Mutating a nanobody against a Flavobacterium TonB domain protein

The target is a TonB C-terminal domain-containing protein from Flavobacterium.

Target sequence: MKNSILLLFILFTQSLISQNIEPLSPIQKVLYDFETVQVKPEFPGGKEKFLEYVQINFKKSNINKNIKGSILANFIVEMDGSITNVAIIKDDGIKTGKTLKRILEESPKWLCGEHEGYHVRTKVDFTFEID

Starting nanobody, numbered sequentially along the chain: QVQLQESGGGLVQPGGSLRLSCAASGFTFSGYSMSWVRQAPGEGREWVSSIRGIIDRQYYADSVKGRFTIARDNVKNTLYLLMDSLKSDDTAVYYCARGNGRPAEPGGLYWGQGTQVTVSS

In silico complex, binder last:
């Protein structure tokens, strides 16, 4: 019993080390992959609402309706939910990647990723199919 | 001040079920993501499942998907883990853990004392 209480106290103190209010913990300096982060970043309302947001805003653009293909992008969901570092990796359509980049940059704030109890930055890979 | 108290562990046969509970106090429970983490003897800590504080979105490690369900009751300040189809590999001490609730808050997990789950034929 005494040893169990001492062990629990040590575990509590280890957990409380993070109570130091520092600018960022080492965990928060890491850019996490979407697949490995424990709590995934998420557009308000989830993936289906995200796809709807992109489709609606893509439809509003003056892009030629006959363009087909896919656009591969990645971006960072920041700890405050903002979208940064939008990069168009592959663009099968003529200049359609620029439209997708703007749409992603103008996104409403996301719920950020979480890892080991911290809010973290997460890299998201996204493929948009133009059909 | 932050207190987490797990219960509901025990000895079960493979294929059996258990429900773990975690009573939380000392903080505004509904504002925090909550997690289950487990540790088998001689092994490191393994994240099991998390649930967001604001929208109750649930996340699971691949090893437990489809078998475990995380839930929370923000009125009773209680976190749950419903474990079905238990396997010997699920044998571990299960800990309830609280993450931080906002970016500027001190980070890291607050842990409970754990509850033992043993799956043995």
């Amino acid at each position: 019993m005494k040893n169990s209480i001492l062990l629990l106290f040590i575990l509590f103190t280890q957990s409380l080390i993070s109570q130091n209010i520092e600018p960022l913990s080492p965990i928060q300096k890491v850019l996490y992959d979407f697949e490995t982060v424990q709590v995934k970043p998420e557009f308000p309302g989830g993936k289906e609402k995200f796809l709807e947001y992109v489709q609606i805003n893509f439809k509003k653009s003056n892009i030629n309706k006959n363009i087909k293909g896919s656009i591969l992008a990645n971006f960072i969901v920041e700890m405050d939910g903002s979208i940064t570092n939008v990069a168009i990796i592959k663009d099968d359509g003529i200049k359609t990647g620029k439209t997708l980049k703007r749409i992603l940059e103008e996104s409403p704030k996301w719920l950020c990723g979480e890892h080991e109890g911290y809010h973290v930055r997460t890299k998201v890979d996204f493929t948009f199919e133009i059909d | 001040q932050v207190q987490l108290q797990e219960s509901g562990g025990g000895l079960v046969q493979p294929g059996g079920s258990l429900r773990l509970s975690c009573a939380a106090s000392g903080f505004t429970f509904s504002g925090y993501s909550m997690s289950w983490v487990r540790q088998a003897p001689g092994e490191g800590r393994e994240w099991v499942s998390s649930i967001r504080g604001i929208i109750d979105r649930q996340y699971y490690a691949d090893s437990v998907k489809g078998r475990f369900t995380i839930a929370r009751d923000n009125v009773k300040n209680t976190l749950y883990l419903l474990m079905d189809s238990l396997k010997s590999d699920d044998t571990a001490v299960y800990y309830c853990a609280r993450g931080n609730g906002r970016p500027a808050e001190p980070g890291g997990l607050y842990w409970g004392q754990g509850t033992q789950v043993t799956v043995s034929s």

Every structure and outcome here is a computed view of the interface, not something measured in a lab.

The first variant changes the nanobody's S to I at position 50 and R to Y at position 57, both in CDR2. Predicted affinity falls sharply. In the starting design, which serves as the parent, binder S50 just grazes target V39, and binder R57 forms a salt bridge with target E42. Tyrosine gives up that charge pairing and isoleucine adds bulk beside V39. The variant has no reliable pose, so I can't tell which matters more, and neither mutation is kept.

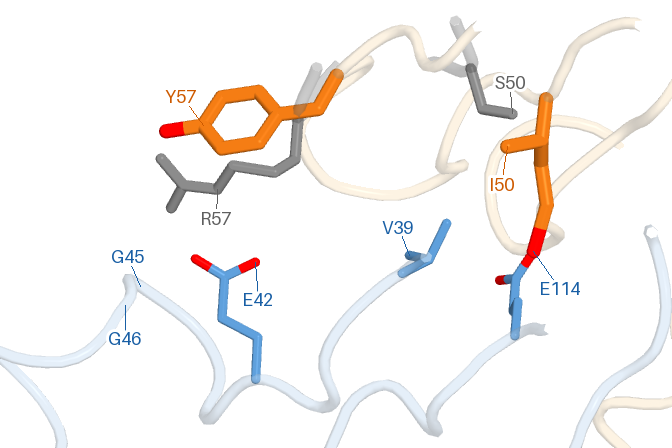
R to Y at position 57 and S to I at position 50, with old side chains in gray, new ones in orange and target residues, including V39, E42 and E114, in blue. Each close-up shows one of several predicted models, with close polar atoms joined by dashes; some don't hold up in repeat predictions, and the text doesn't count them.

Next, R to K at position 52 is paired with Y to R at position 59, again in CDR2. Predicted binding is much weaker, and the complex can't be modelled with confidence. In the parent, R52 lies against target V39 and L111, hydrogen bonds to the backbone of target K40 and C112, and forms a salt bridge with target E114. Binder Y59 rests on target V39 and K40 and also bonds to the K40 backbone. Lysine keeps the charge but lacks arginine's flat, branched group of hydrogen bond donors, while arginine at 59 removes the aromatic ring. Either loss could be responsible.

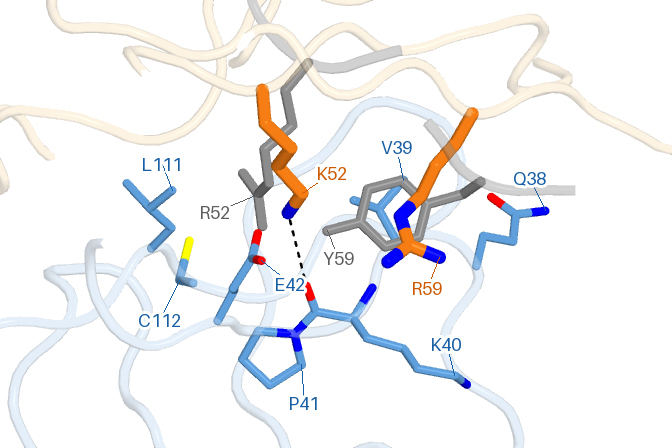
R to K at position 52 and Y to R at position 59, with target residues including V39, K40, L111 and C112.

Combining R to T at position 57 with G to Q at position 107, in CDR3, is predicted to strengthen binding. Binder T57 still packs against target E42, with a hydrogen bond replacing the salt bridge. Binder G107 has no steady contact, whereas glutamine's long polar side chain lies against target Y118 and hydrogen bonds to target Q28 and the backbone of target H119. The pose also shifts, so the credit can't be divided, but position 57 evidently does not need a positive charge. This variant becomes the parent.

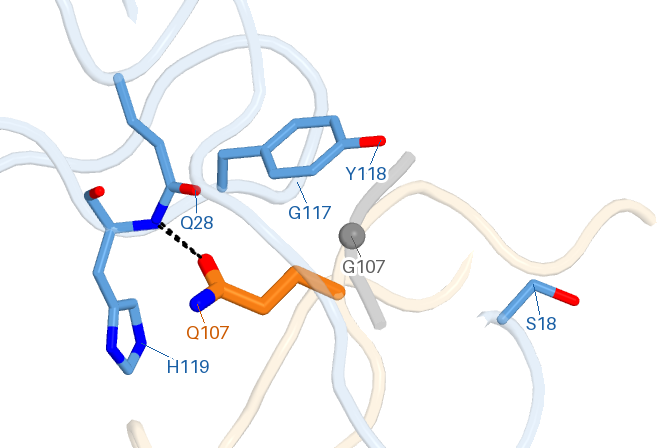
G to Q at position 107, with target S18, Q28, G117, Y118 and H119.

With P to W at position 106 in CDR3, predicted affinity decreases. Binder P106 touches target I21 in the starting design but has no consistent partner in the current parent. Tryptophan only brushes target E22, and the pose moves. My reading is that the large ring finds little to bury itself against, while the loop loses proline's rigidity. P106 stays.

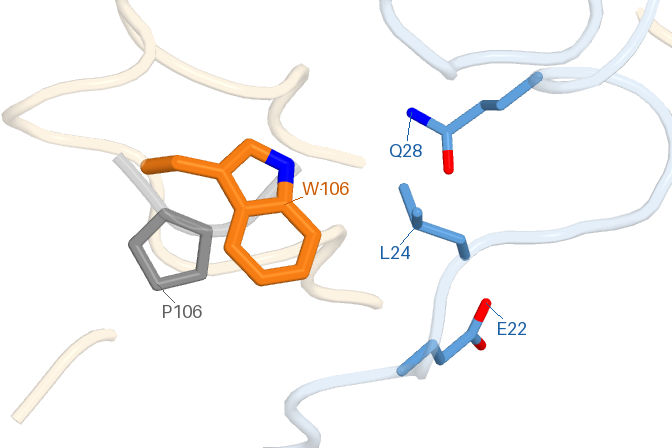
P to W at position 106, with the old binder laid onto the new pose beside target E22, L24 and Q28.

Another CDR3 variant carries P to L at position 103 and Q to Y at position 107, and its predicted binding is weaker. Binder P103 lightly touches target H119, while leucine has no steady contact. Tyrosine at 107 trades glutamine's hydrogen bonds and packing for glancing contacts with target L24, M79 and H119. The pose shifts, and binder Y59 loses its hydrogen bonds to target E42 and the K40 backbone, so mutations in one loop can apparently disturb another. The parent is unchanged.

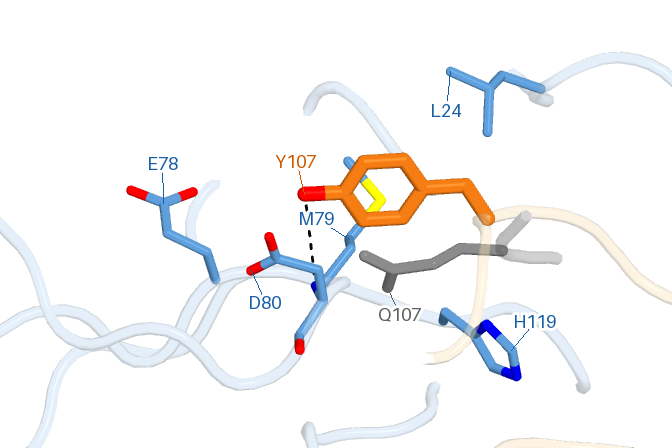
Q to Y at position 107, with the old binder laid onto the new pose near target L24, M79 and H119.

When Q to Y at position 107 comes with G to P at position 108, predicted affinity falls. In the parent, Q107 engages target Q28, Y118 and H119, and the backbone of binder G108 hydrogen bonds to that of target G117. Neither new residue holds a steady contact. Proline has no backbone NH and cannot adopt many of glycine's conformations, which may hurt here. Tyrosine at 107 is common to this setback and the previous one, though neither variant isolates it.

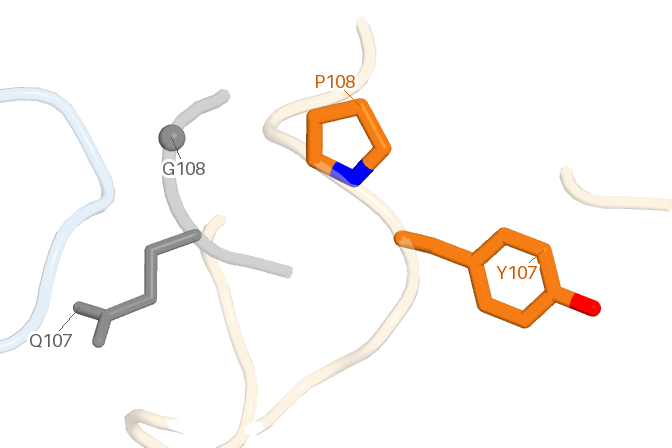
Q to Y at position 107 and G to P at position 108, with the old binder laid onto the new pose and no target residue near enough to draw.

Back in CDR2, S to L at position 50 plus Y to R at position 59 is predicted to weaken binding greatly. No trustworthy pose emerges. The parent's Y59 spreads over target Q38, V39 and K40 and hydrogen bonds to the K40 backbone and target E42. A flexible, charged arginine may be a poor substitute beside that target lysine, and leucine may not fit where binder S50 skims target V39. Both mutations are dropped.

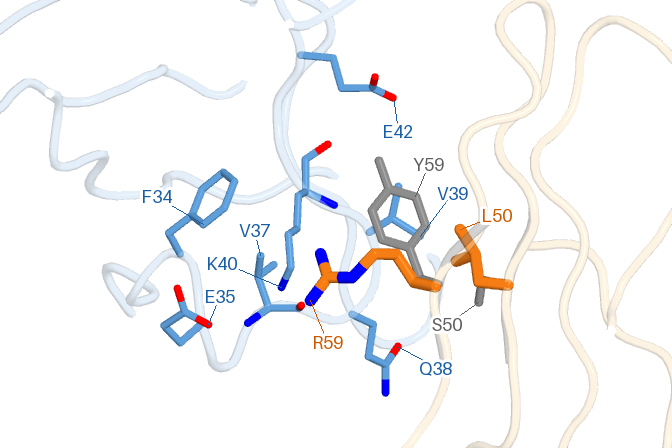
Y to R at position 59 and S to L at position 50, laid onto the parent's pose near target Q38, V39, K40 and E42.

The next variant has G to Y at position 101 and R to Y at position 102, both in CDR3. Predicted affinity decreases, so the parent stays. Both positions make only marginal contact with target H119, before and after, and the contacts don't explain the result.

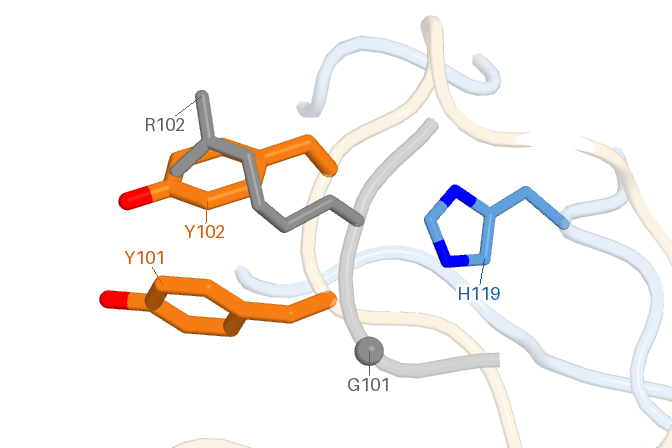
G to Y at position 101 and R to Y at position 102, with target H119.

S to M at position 50, on its own, makes predicted affinity fall steeply. Binder S50 hardly touches target V39, yet with methionine there the nanobody can't be placed reliably. The likely reason is that this spot has room for only a small side chain, which also fits the earlier isoleucine and leucine variants. A residue can make very little contact and still be hard to replace. It also means that position 50 alone might account for those earlier losses.

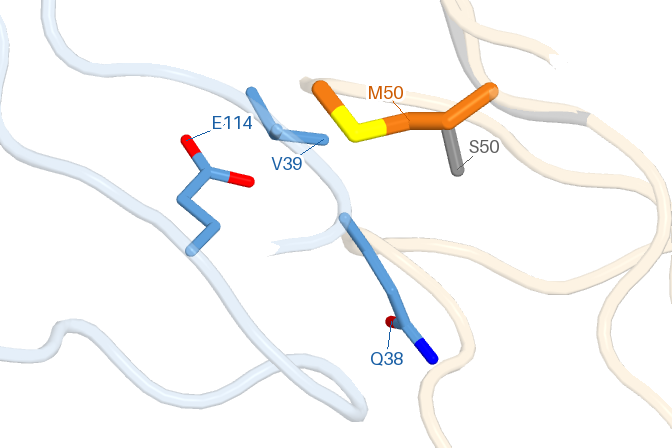
S to M at position 50, laid onto the parent's pose with target Q38, V39 and E114.

With L to Y at position 109 in CDR3, predicted affinity rises. Tyrosine lies against target E116 and G117, just as leucine does, and binder N100 gains a hydrogen bond to the target's G117 backbone. A flat ring may suit the exposed backbone around a glycine better than a branched aliphatic group, and it may help seat the rest of the loop. Y109 is carried into the new parent.

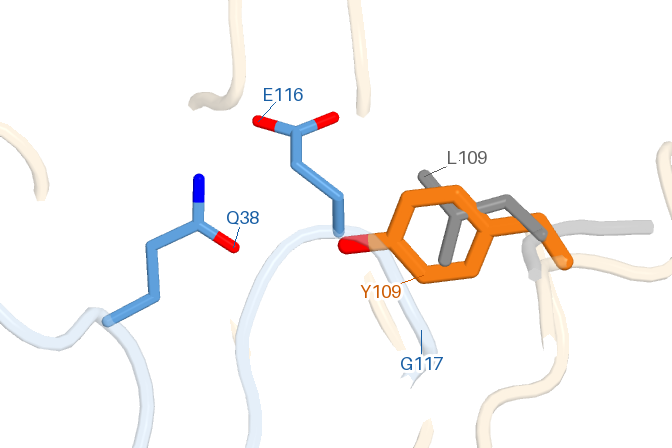
L to Y at position 109, with target Q38, E116 and G117.

Pairing S to T at position 33, in CDR1, with Y to L at position 59 gives far weaker predicted binding. There is no dependable pose to inspect, but in the parent S33 hydrogen bonds to target E114, and threonine retains a hydroxyl that could do the same. Leucine cannot reproduce the side-chain hydrogen bonds from binder Y59 to target K40 and E42, so on chemistry alone it is the likelier cause. The variant is set aside.

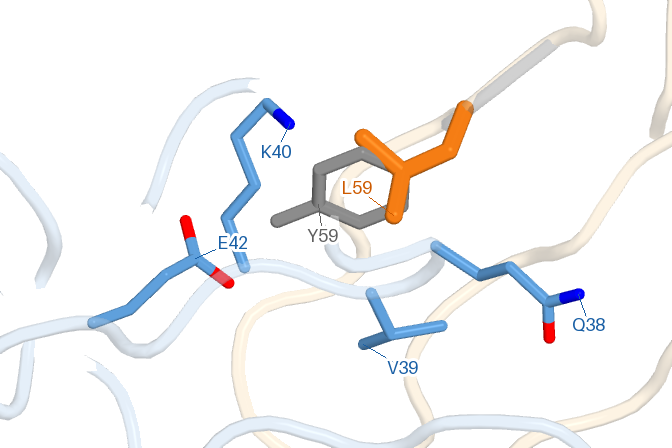
Y to L at position 59, laid onto the parent's pose with target Q38, V39, K40 and E42.

S to T at position 33 then appears with Q to H at position 107, and predicted affinity increases. Binder T33 keeps the hydrogen bond to target E114 and adds packing against it, plausibly through its extra methyl group. Histidine at 107 only grazes target Y118, whereas the parent's glutamine rests on it and bonds to the target's H119 backbone.

Other CDR3 contacts rearrange. Binder N100 now uses its backbone to hydrogen bond with target G117 and H119, in place of its earlier G117 bond and H119 packing. Binder P103 settles against target M79, and binder G108 loses its backbone bond to target G117. Either mutation could drive the gain, and both go into the new parent. That T33 is tolerated here points more firmly to L59 as the previous variant's problem.

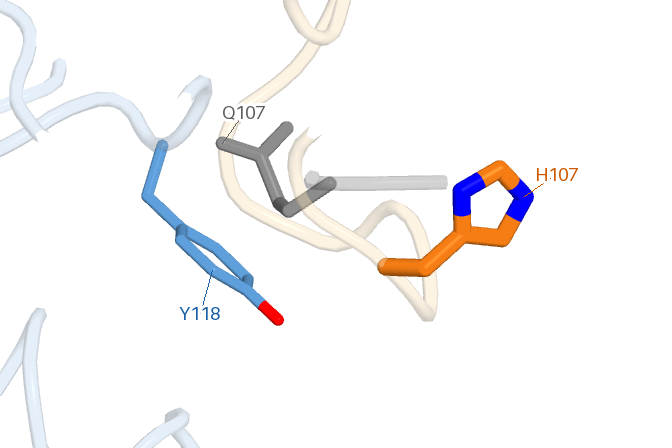
Q to H at position 107, with the old binder laid onto the new pose beside target Y118.

T to Y at position 33 together with R to T at position 52 is predicted to weaken binding severely, leaving no credible pose. In the parent, both residues engage target E114, and R52 now forms a salt bridge with target E42 as well. Threonine at 52 has neither the charge nor the reach for that job, and tyrosine at 33 may crowd E114. The parent stands.

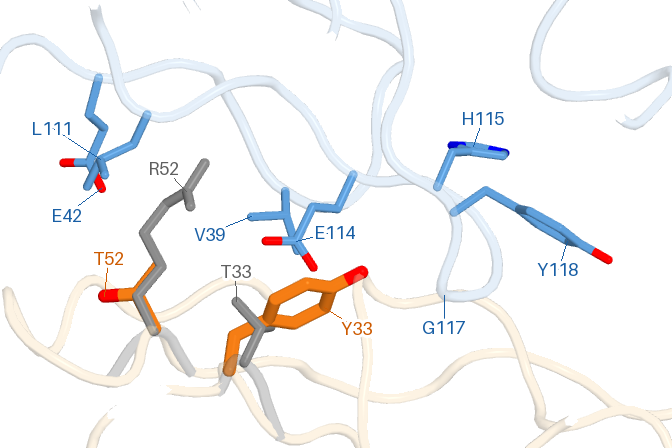
R to T at position 52 and T to Y at position 33, laid onto the parent's pose near target V39, E42, L111 and E114.

With I to T at position 55 in CDR2 and P to Y at position 103, predicted affinity is essentially unchanged. Binder I55 leans on target E42 and L111, while threonine gives up L111 and adds a hydrogen bond to E42. Tyrosine at 103 keeps proline's contact with target M79 but loses its packing on target H119 and its backbone bond to target Q28. Target E42 also loses its packing with binder T57 and its hydrogen bond with binder Y59. The changes may offset one another, or these contacts may matter little. Neither mutation is carried forward.

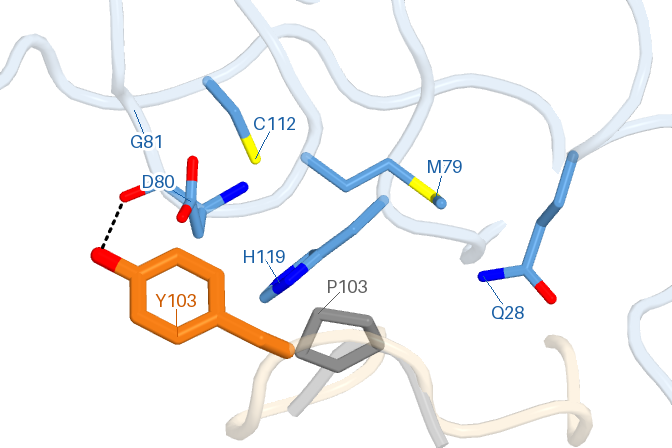
P to Y at position 103, with target residues including Q28, M79 and H119.

For R to K at position 52 with Y to D at position 59, predicted affinity decreases dramatically. The binding mode is again unresolved. Lysine probably can't span the target's E42, E114 and nearby backbone as arginine does. Aspartate removes the ring that covers target Q38, V39 and K40, and would put a negative charge near target E42. As before, the two effects can't be separated.

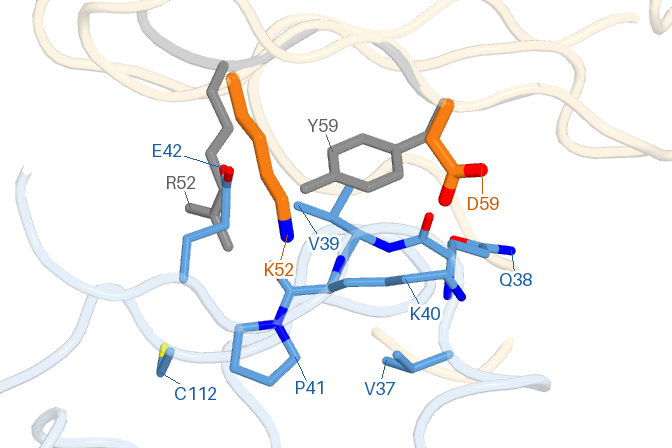
R to K at position 52 and Y to D at position 59, laid onto the parent's pose near target Q38, V39, K40, E42 and C112.

The best design overall carries S to T at position 33, R to T at position 57, G to H at position 107 and L to Y at position 109. Its predicted binding is much stronger than the starting design's, and its interface is modelled with confidence.

Best design: QVQLQESGGGLVQPGGSLRLSCAASGFTFSGYTMSWVRQAPGEGREWVSSIRGIIDTQYYADSVKGRFTIARDNVKNTLYLLMDSLKSDDTAVYYCARGNGRPAEPHGYYWGQGTQVTVSS

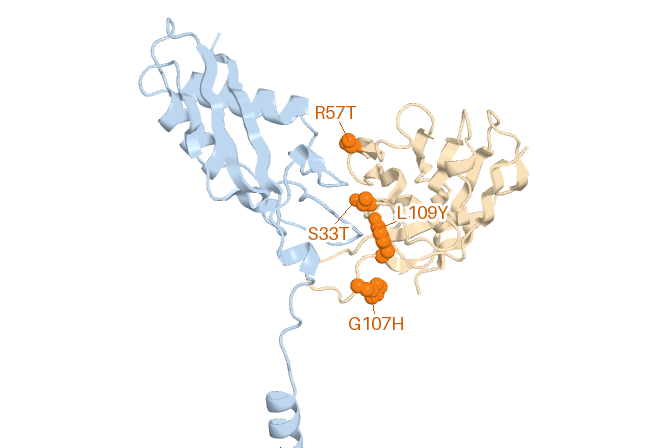
The whole final complex, with the target in pale blue, the binder in pale orange and side chains that differ from the start as orange spheres.

For this target, the predictions favor a binder anchored by R52 and Y59. Arginine supplies the reach, charge and hydrogen bonds to link target E42 and E114 with the target backbone at K40 and C112. Tyrosine supplies a ring and a hydroxyl for the target's Q38 to E42 loop. Every variant that replaces either has far weaker predicted binding, although each carries two mutations. Around that core, the favored binder residues are a small serine at 50, a small hydroxyl side chain at 33 for target E114, and threonine at 57 for target E42, with framework W47 resting on target Q38.

In CDR3, the predictions favor tyrosine at 109 against target E116 and G117, and a loop shape that lets the backbone of binder N100, P103 and G108 hydrogen bond to target Q28 and G117 through H119. Binder positions 55 and 103 show some latitude, and both glutamine and histidine at 107 appear in improved variants. The clearest thing to avoid is a larger hydrophobic side chain at 50. Tryptophan at 106, paired tyrosines at 101 and 102, and the combinations containing tyrosine at 107 also lower predicted affinity, so aromatic bulk seems to pay only where the target offers it a surface to lie on.